Substitutions in a minibinder against the phage tail assembly chaperone TAC

The starting design was a 76-residue helical minibinder, modelled with its second and third helices lying against the phage tail assembly chaperone TAC. All structures and binding effects described here were computed, and none should be taken as a laboratory measurement.

Target sequence: MSKTNHGTTYVVVGDDKHELRLTLKAVKGIEARFGGLAPALHEVQKLSLGATAAVIAIGSGMSTKPKDIEALEEQIFDAGLGNVAPEVLPYLLSALNPAGKSDEEVEKEAAAGNE

Starting binder: GMTIDEKADEIRKRILRRSGNNSAEDKMLVAAIKAIFENGYSKAQKLNFLKIFLEYEEDDDIREDLKELIEFVEKQ

On binder helix 2, M28 sat among target V44, Q45, L47, A85, P86 and L89, while E25 formed a salt bridge with target K46 and I36 touched target L93. In the following loop, Y41 lay against target N97 and A99, and S42 hydrogen-bonded to target D103. On helix 3, the binder's Q45 met target N97, P98 and V106, F49 covered target L93, L96 and N97, F53 met target Q45, and Y56 rested against target A38 and H42.

Each candidate was made from, and compared with, the best design up to that point, called the template. Residues belong to the binder unless marked as the target's.

1. A32P+N48S+F49W was predicted to weaken binding greatly. The model could not place this binder reliably, leaving no new contacts to inspect. A32 had been lightly touching target Q45, L89 and L93, and N48 had grazed target N97. Proline may have distorted helix 2, or tryptophan may have been too bulky beside target L93 and L96.

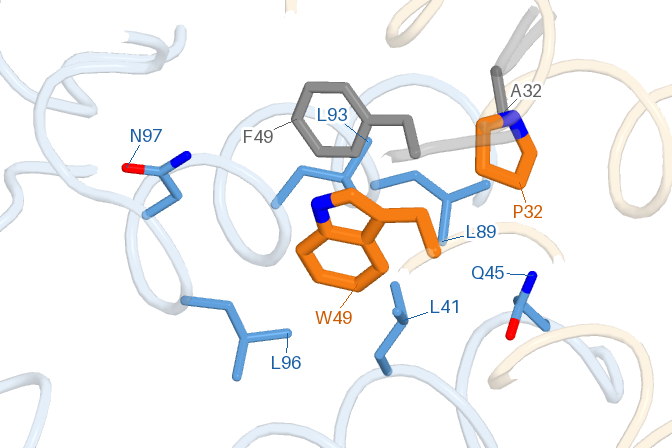
F49W and A32P near target Q45, L89, L93 and L96, with old side chains in gray, new ones in orange and target residues in blue. The close-ups each come from a single predicted structure, whose polar contacts are dashed; the text counts only contacts that most of the models share.

2. In the modelled complex, M28F+Q45N+E57Y was a strongly affinity-reducing change. No dependable arrangement emerged. A rigid ring may not fit where flexible M28 had nestled between target V44 and L89, but the candidate also shortened the binder's Q45, which had hydrogen-bonded to the backbone of target P98, and replaced E57 near target K46.

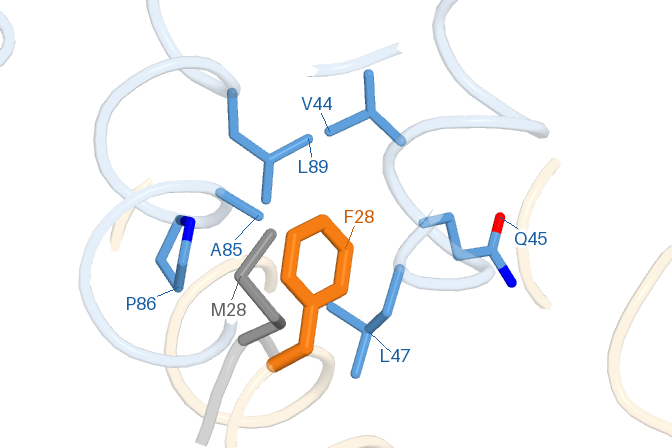
M28F with target V44, Q45, L47, A85, P86 and L89.

3. Due to M28Q+I36L+K51T, the predicted interaction was badly undermined. The binder's position became uncertain. Glutamine is about as long as methionine, but its polar amide is plausibly a poor match for the largely nonpolar pocket around M28. I36L also reshaped the side chain facing target L93, whereas K51 had made no lasting contact.

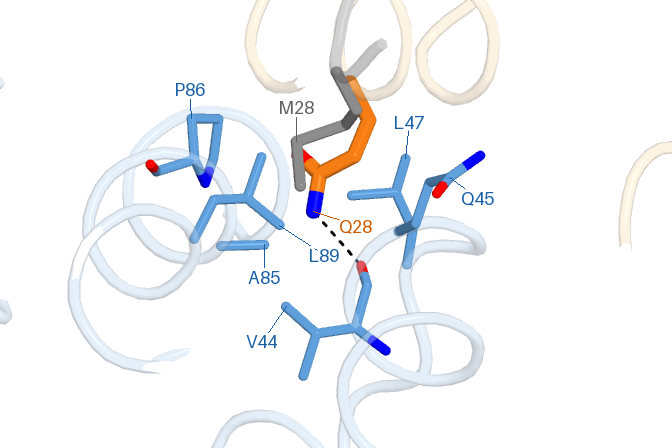
M28Q among target V44, L47, P86 and L89.

4. With E25R+M28Q+I52L, computed binding came out far weaker than for the template. Again the complex was unresolved. Besides making position 28 polar, this candidate put a positive charge where E25 had paired with target K46, which could add repulsion. I52 had only brushed target A38.

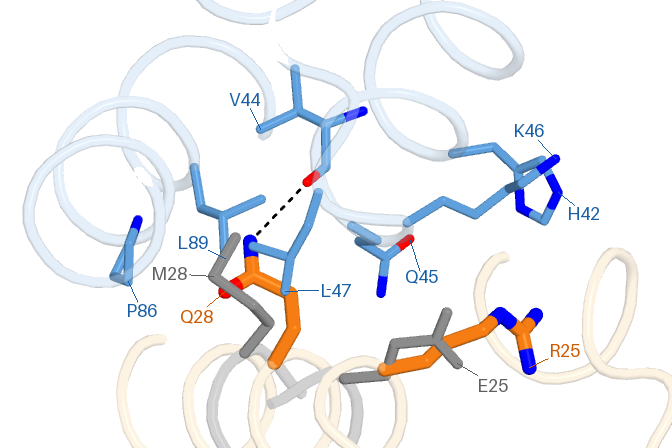
M28Q and E25R near target V44, Q45, K46 and L47.

5. F49L was predicted to improve binding greatly. Leucine kept the contacts with target L93 and L96 and gave up the one with target N97. Meanwhile I52 gained contact with target L96, and F53 with target L41 and L93. The smaller side chain probably let helix 3 settle more closely onto this leucine-rich patch. The candidate became the template.

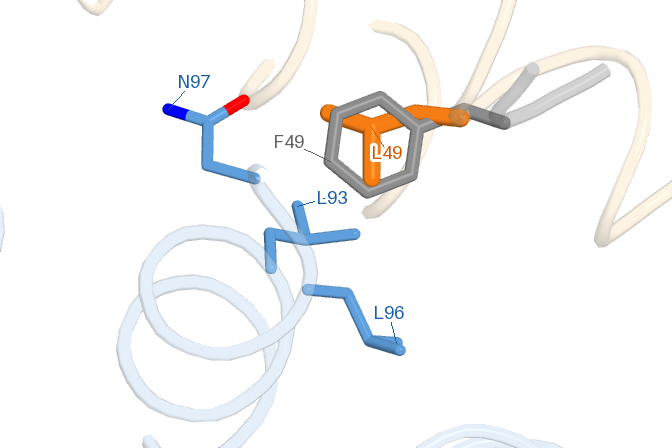
F49L beside target L93, L96 and N97.

6. M28Q+L29T+Q45L was, by prediction, a sharply affinity-reducing change. The model found no trustworthy binding mode. L29 had skimmed target Q45, and the binder's Q45 had leaned on target N97. All the M28Q candidates fared badly, suggesting that the pocket preferred a nonpolar occupant, although that substitution was never tested alone.

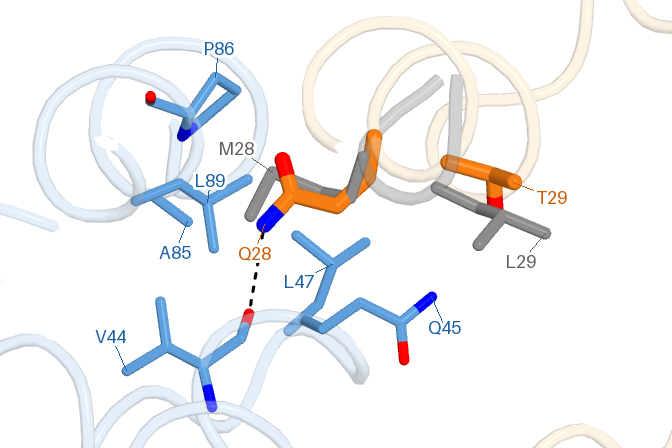
M28Q and L29T near target Q45, L47, P86 and L89.

7. Due to A32T, the modelled interaction was severely undermined. Alanine had made light contact with target L89 and L93. Threonine instead hydrogen-bonded to target Q45, while Y41 lost a hydrogen bond that it made in this template to the backbone of target S94. That exchange does not readily explain so large a drop.

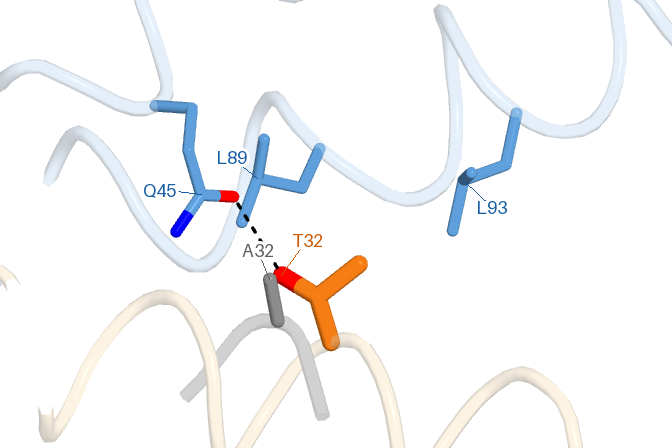
A32T with target Q45, L89 and L93.

8. With A24I+A31P+A32V, binding was expected to be much weaker than for the template. The binder could not be docked with any certainty. These helix 2 alanines had sat at the edge of contact, A24 by target L47, A31 by target P86 and L89, and A32 by target L89 and L93. A mid-helix proline is an obvious suspect, though the added branched side chains may have contributed.

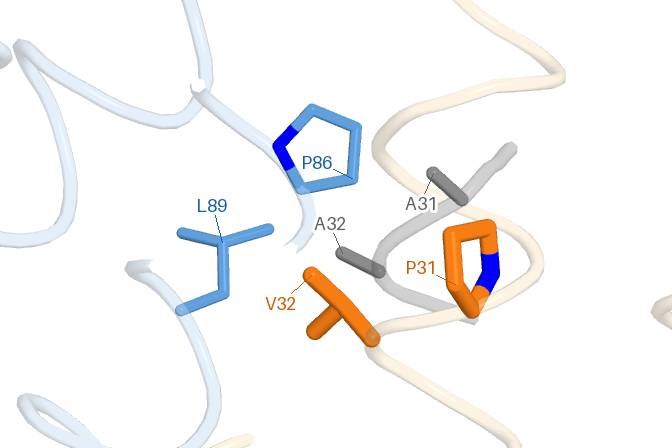
A32V and A31P beside target P86 and L89.

9. G40S+A44V+L49W weakened predicted binding by a wide margin. No reliable complex was obtained. G40 had just reached target H6, and A44 had no regular partner. As in candidate 1, tryptophan may have overfilled the space against target L93 and L96, but replacing a loop glycine could also have strained the backbone.

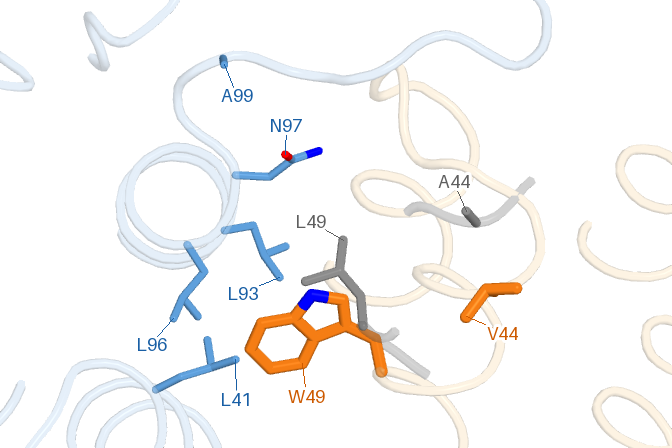
L49W and A44V near target L93, L96, N97 and A99.

10. For the computed complex, M28L+A44L+F53M was an affinity-reducing change. L28 kept most of methionine's neighbours but did not reach target V44. M53 merely grazed target Q45, where phenylalanine had engaged target L41, Q45 and L93. L44 picked up target D103, a charged partner ill suited to leucine. Thinner nonpolar packing is a likely explanation.

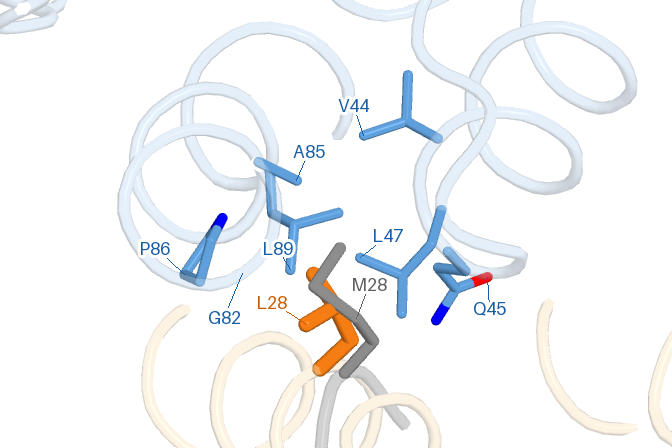
M28L with target V44, Q45, L47, A85, P86 and L89.

11. Due to A24P+Y41F+Q45A, the predicted interaction was reinforced. Without the hydroxyl, F41 lost the hydrogen bond to target S94, as well as the contact with target H6, but lay against target L93, S94 and N97. A45 still met target N97, and P24 stayed in light contact with target L47. Proline is generally better tolerated at the start of a helix, as here, than in its middle. The gain could not be assigned to one substitution, and all were carried forward.

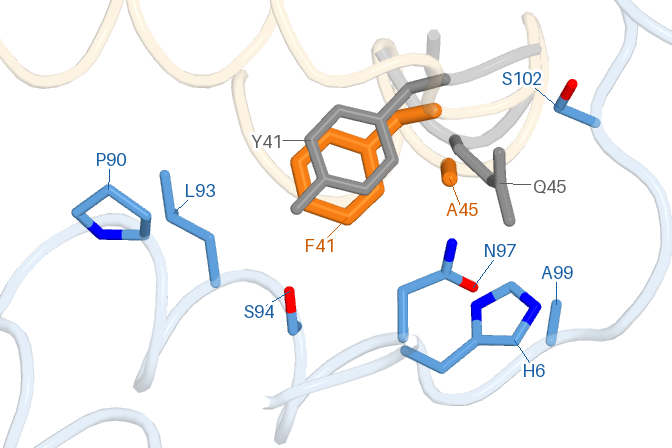
Y41F and Q45A near target L93, S94 and N97.

12. With P24K+K43Y+F53G, modelled binding came out weaker than for the template. K24 made fuller contact with target L47, and the previously unengaged position 43 now touched target D103 and hydrogen-bonded to it through the backbone. However, G53 lost the contacts with target L41, Q45 and L93. That loss, together with glycine's tendency to loosen helices, probably outweighed the additions.

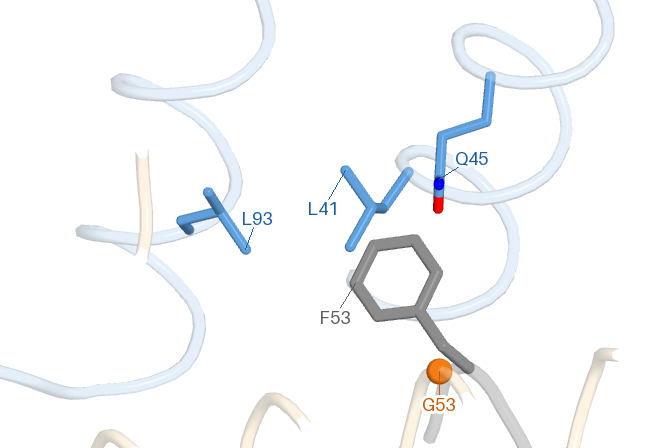
F53G with target L41, Q45 and L93.

13. R12I+E25L+N39G was predicted to improve binding. In this template E25 only skimmed target K46 and L47, whereas L25 rested against both, plausibly using the hydrocarbon stretch of the lysine. M28 gained a backbone hydrogen bond to target Q45 and lost touch with target V44. Positions 12 and 39 had no consistent target contact before or after, though indirect effects remained possible. This became the template.

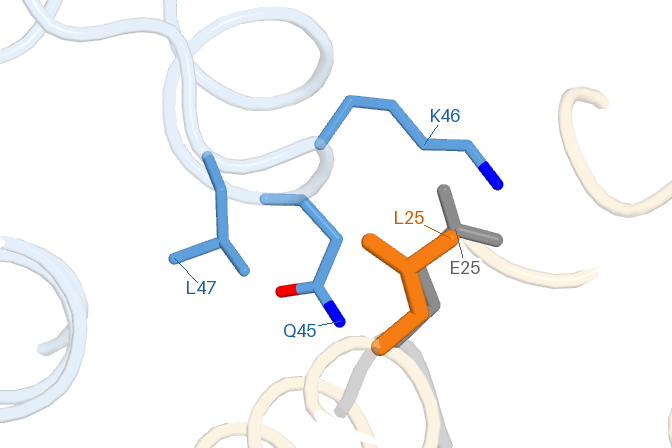
E25L beside target Q45, K46 and L47.

14. In the model, I12R+M28L+L49D was a heavily affinity-reducing change. It gave no credible bound structure. Position 12 lay away from the interface, and leucine at 28 had still docked in candidate 10. The likeliest cause was therefore the aspartate, a charge where L49 had met target L93, L96 and N97.

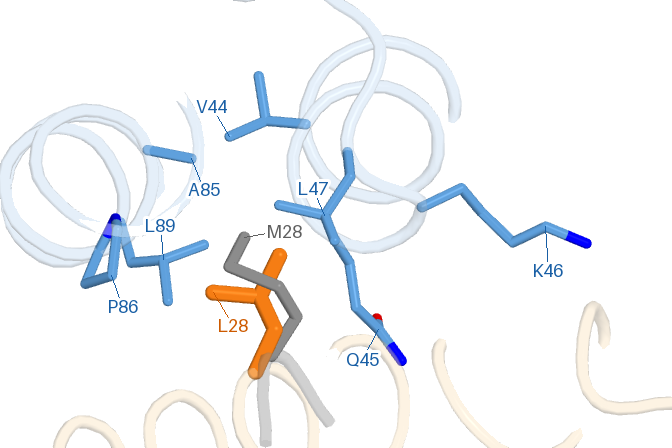
M28L near target V44, Q45, L47, P86 and L89.

15. Due to A31V+I52Y+F53N, the computed interaction was greatly undermined. V31 sat more firmly on target P86 and L89, and Y52 kept isoleucine's contact with target L96. N53 traded phenylalanine's packing against target L41, Q45 and L93 for a hydrogen bond to target Q45. S42 and K43 gained backbone hydrogen bonds to target K101 and D103, respectively, while M28 lost its own to target Q45. The new polar contacts apparently did not compensate, perhaps because the ring at 53 was gone.

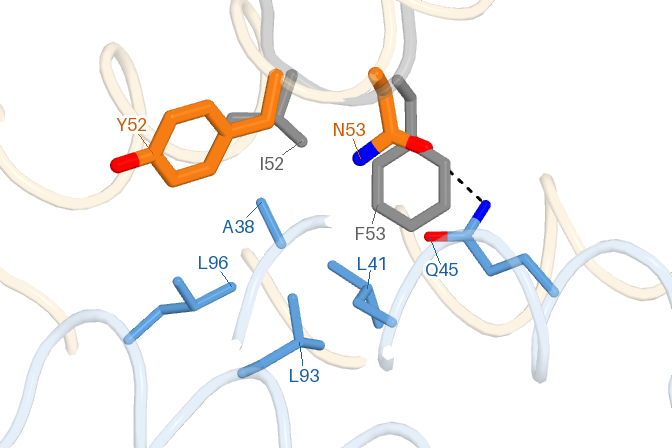
F53N and I52Y with target L41, Q45, L93 and L96.

16. With A31Y+A32T+S42N, predicted binding came out about equal to the template. Y31 leaned on target P86, T32 hydrogen-bonded to target Q45, and position 42 stayed out of contact. M28 regained target V44 but lost its backbone hydrogen bond, Y56 gained target P39, A45 left target N97, and F53 left target L41. Gains and losses may have cancelled, and the template was kept.

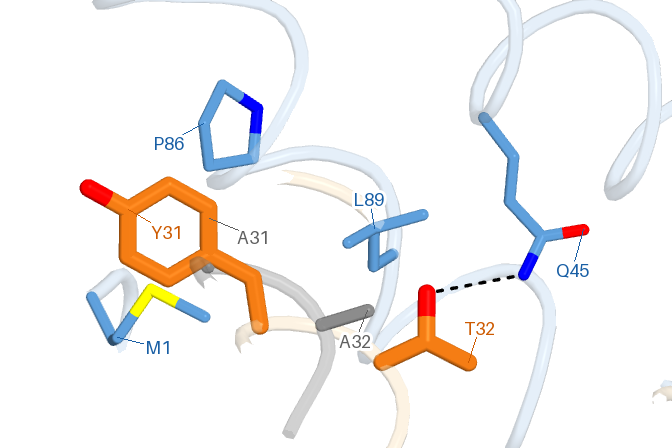
A32T and A31Y near target Q45, P86 and L89.

17. S23D+A32T+D65L improved binding in the prediction. T32 again replaced alanine's light contacts with a hydrogen bond to target Q45. The shifts at M28, A45, F53 and Y56 repeated those of candidate 16, and A35 additionally met target P90. Neither position 23 nor 65 touched the target consistently, though aspartate just before a helix can stabilize its first turn. Given candidate 7, either threonine's effect depended on its surroundings or the other substitutions supplied the gain. All were kept in the new template.

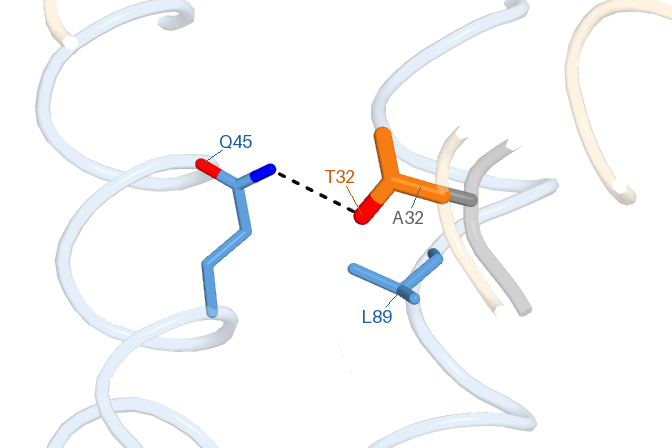
A32T beside target Q45 and L89.

18. F41Y+I52K+F53M was modelled as a strongly affinity-reducing change. Y41 recovered the hydrogen bond to the backbone of target S94, in place of phenylalanine's packing against target L93 and S94. K52 lost the contact with target L96, and A35 slipped off target P90. Position 53 only grazed target Q45 before and after. Losing nonpolar contact at several places was a plausible cause.

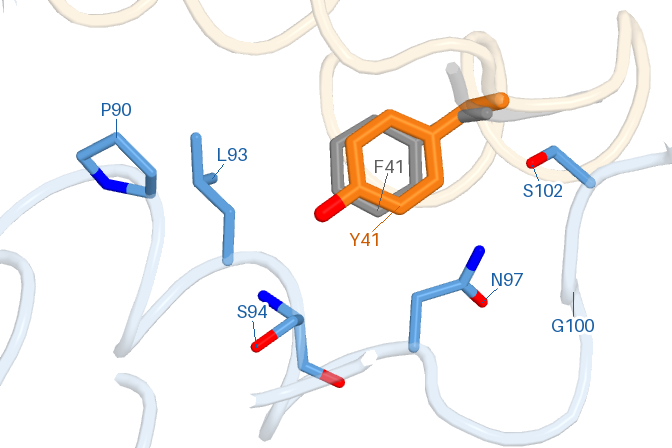
F41Y near target P90, L93, S94 and N97.

The best design overall was candidate 17, predicted to bind far better than the starting design and with a confidently modelled interface. It carried R12I+S23D+A24P+E25L+A32T+N39G+Y41F+Q45A+F49L+D65L.

Final binder: GMTIDEKADEIIKRILRRSGNNDPLDKMLVATIKAIFEGGFSKAAKLNLLKIFLEYEEDDDIRELLKELIEFVEKQ

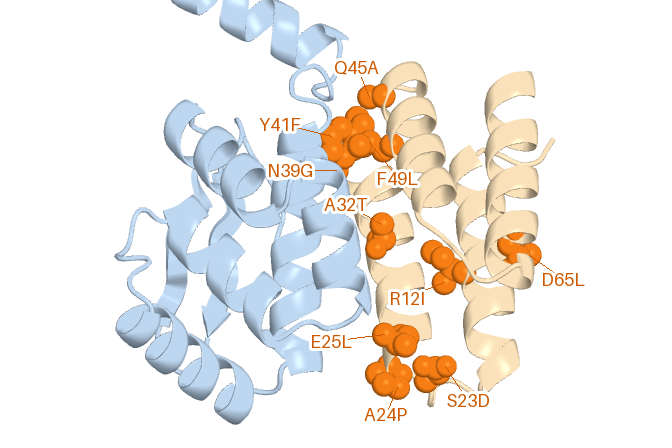
The whole final complex, with the target in pale blue, the binder in pale orange and side chains that differ from the start as orange spheres.

Against this target, the predictions favored a mostly nonpolar face spanning helices 2 and 3. Its clearest requirement was a medium-sized hydrophobic side chain at 49, against target L93 and L96, where leucine gave the only gain traceable to a single substitution. I36, F41 and I52 filled out that patch. Methionine was favored at 28, in the pocket lined by target V44, Q45, L47, A85, P86 and L89, with P24 beside target L47 and L25 against target K46 and L47. A35 met target P90, and Y56 covered target A38, P39 and H42. Phenylalanine was best left at 53, since every candidate replacing it lost ground, even once its contact had become slight. T32 supplied a hydrogen bond to target Q45, but should be treated as context-dependent.

The predictions disfavored candidates with glutamine, phenylalanine or leucine at 28, tryptophan or aspartate at 49, lysine at 52, or proline in the middle of helix 2, though each of these came with other substitutions. They also gave little reason to trade nonpolar packing for extra hydrogen bonds.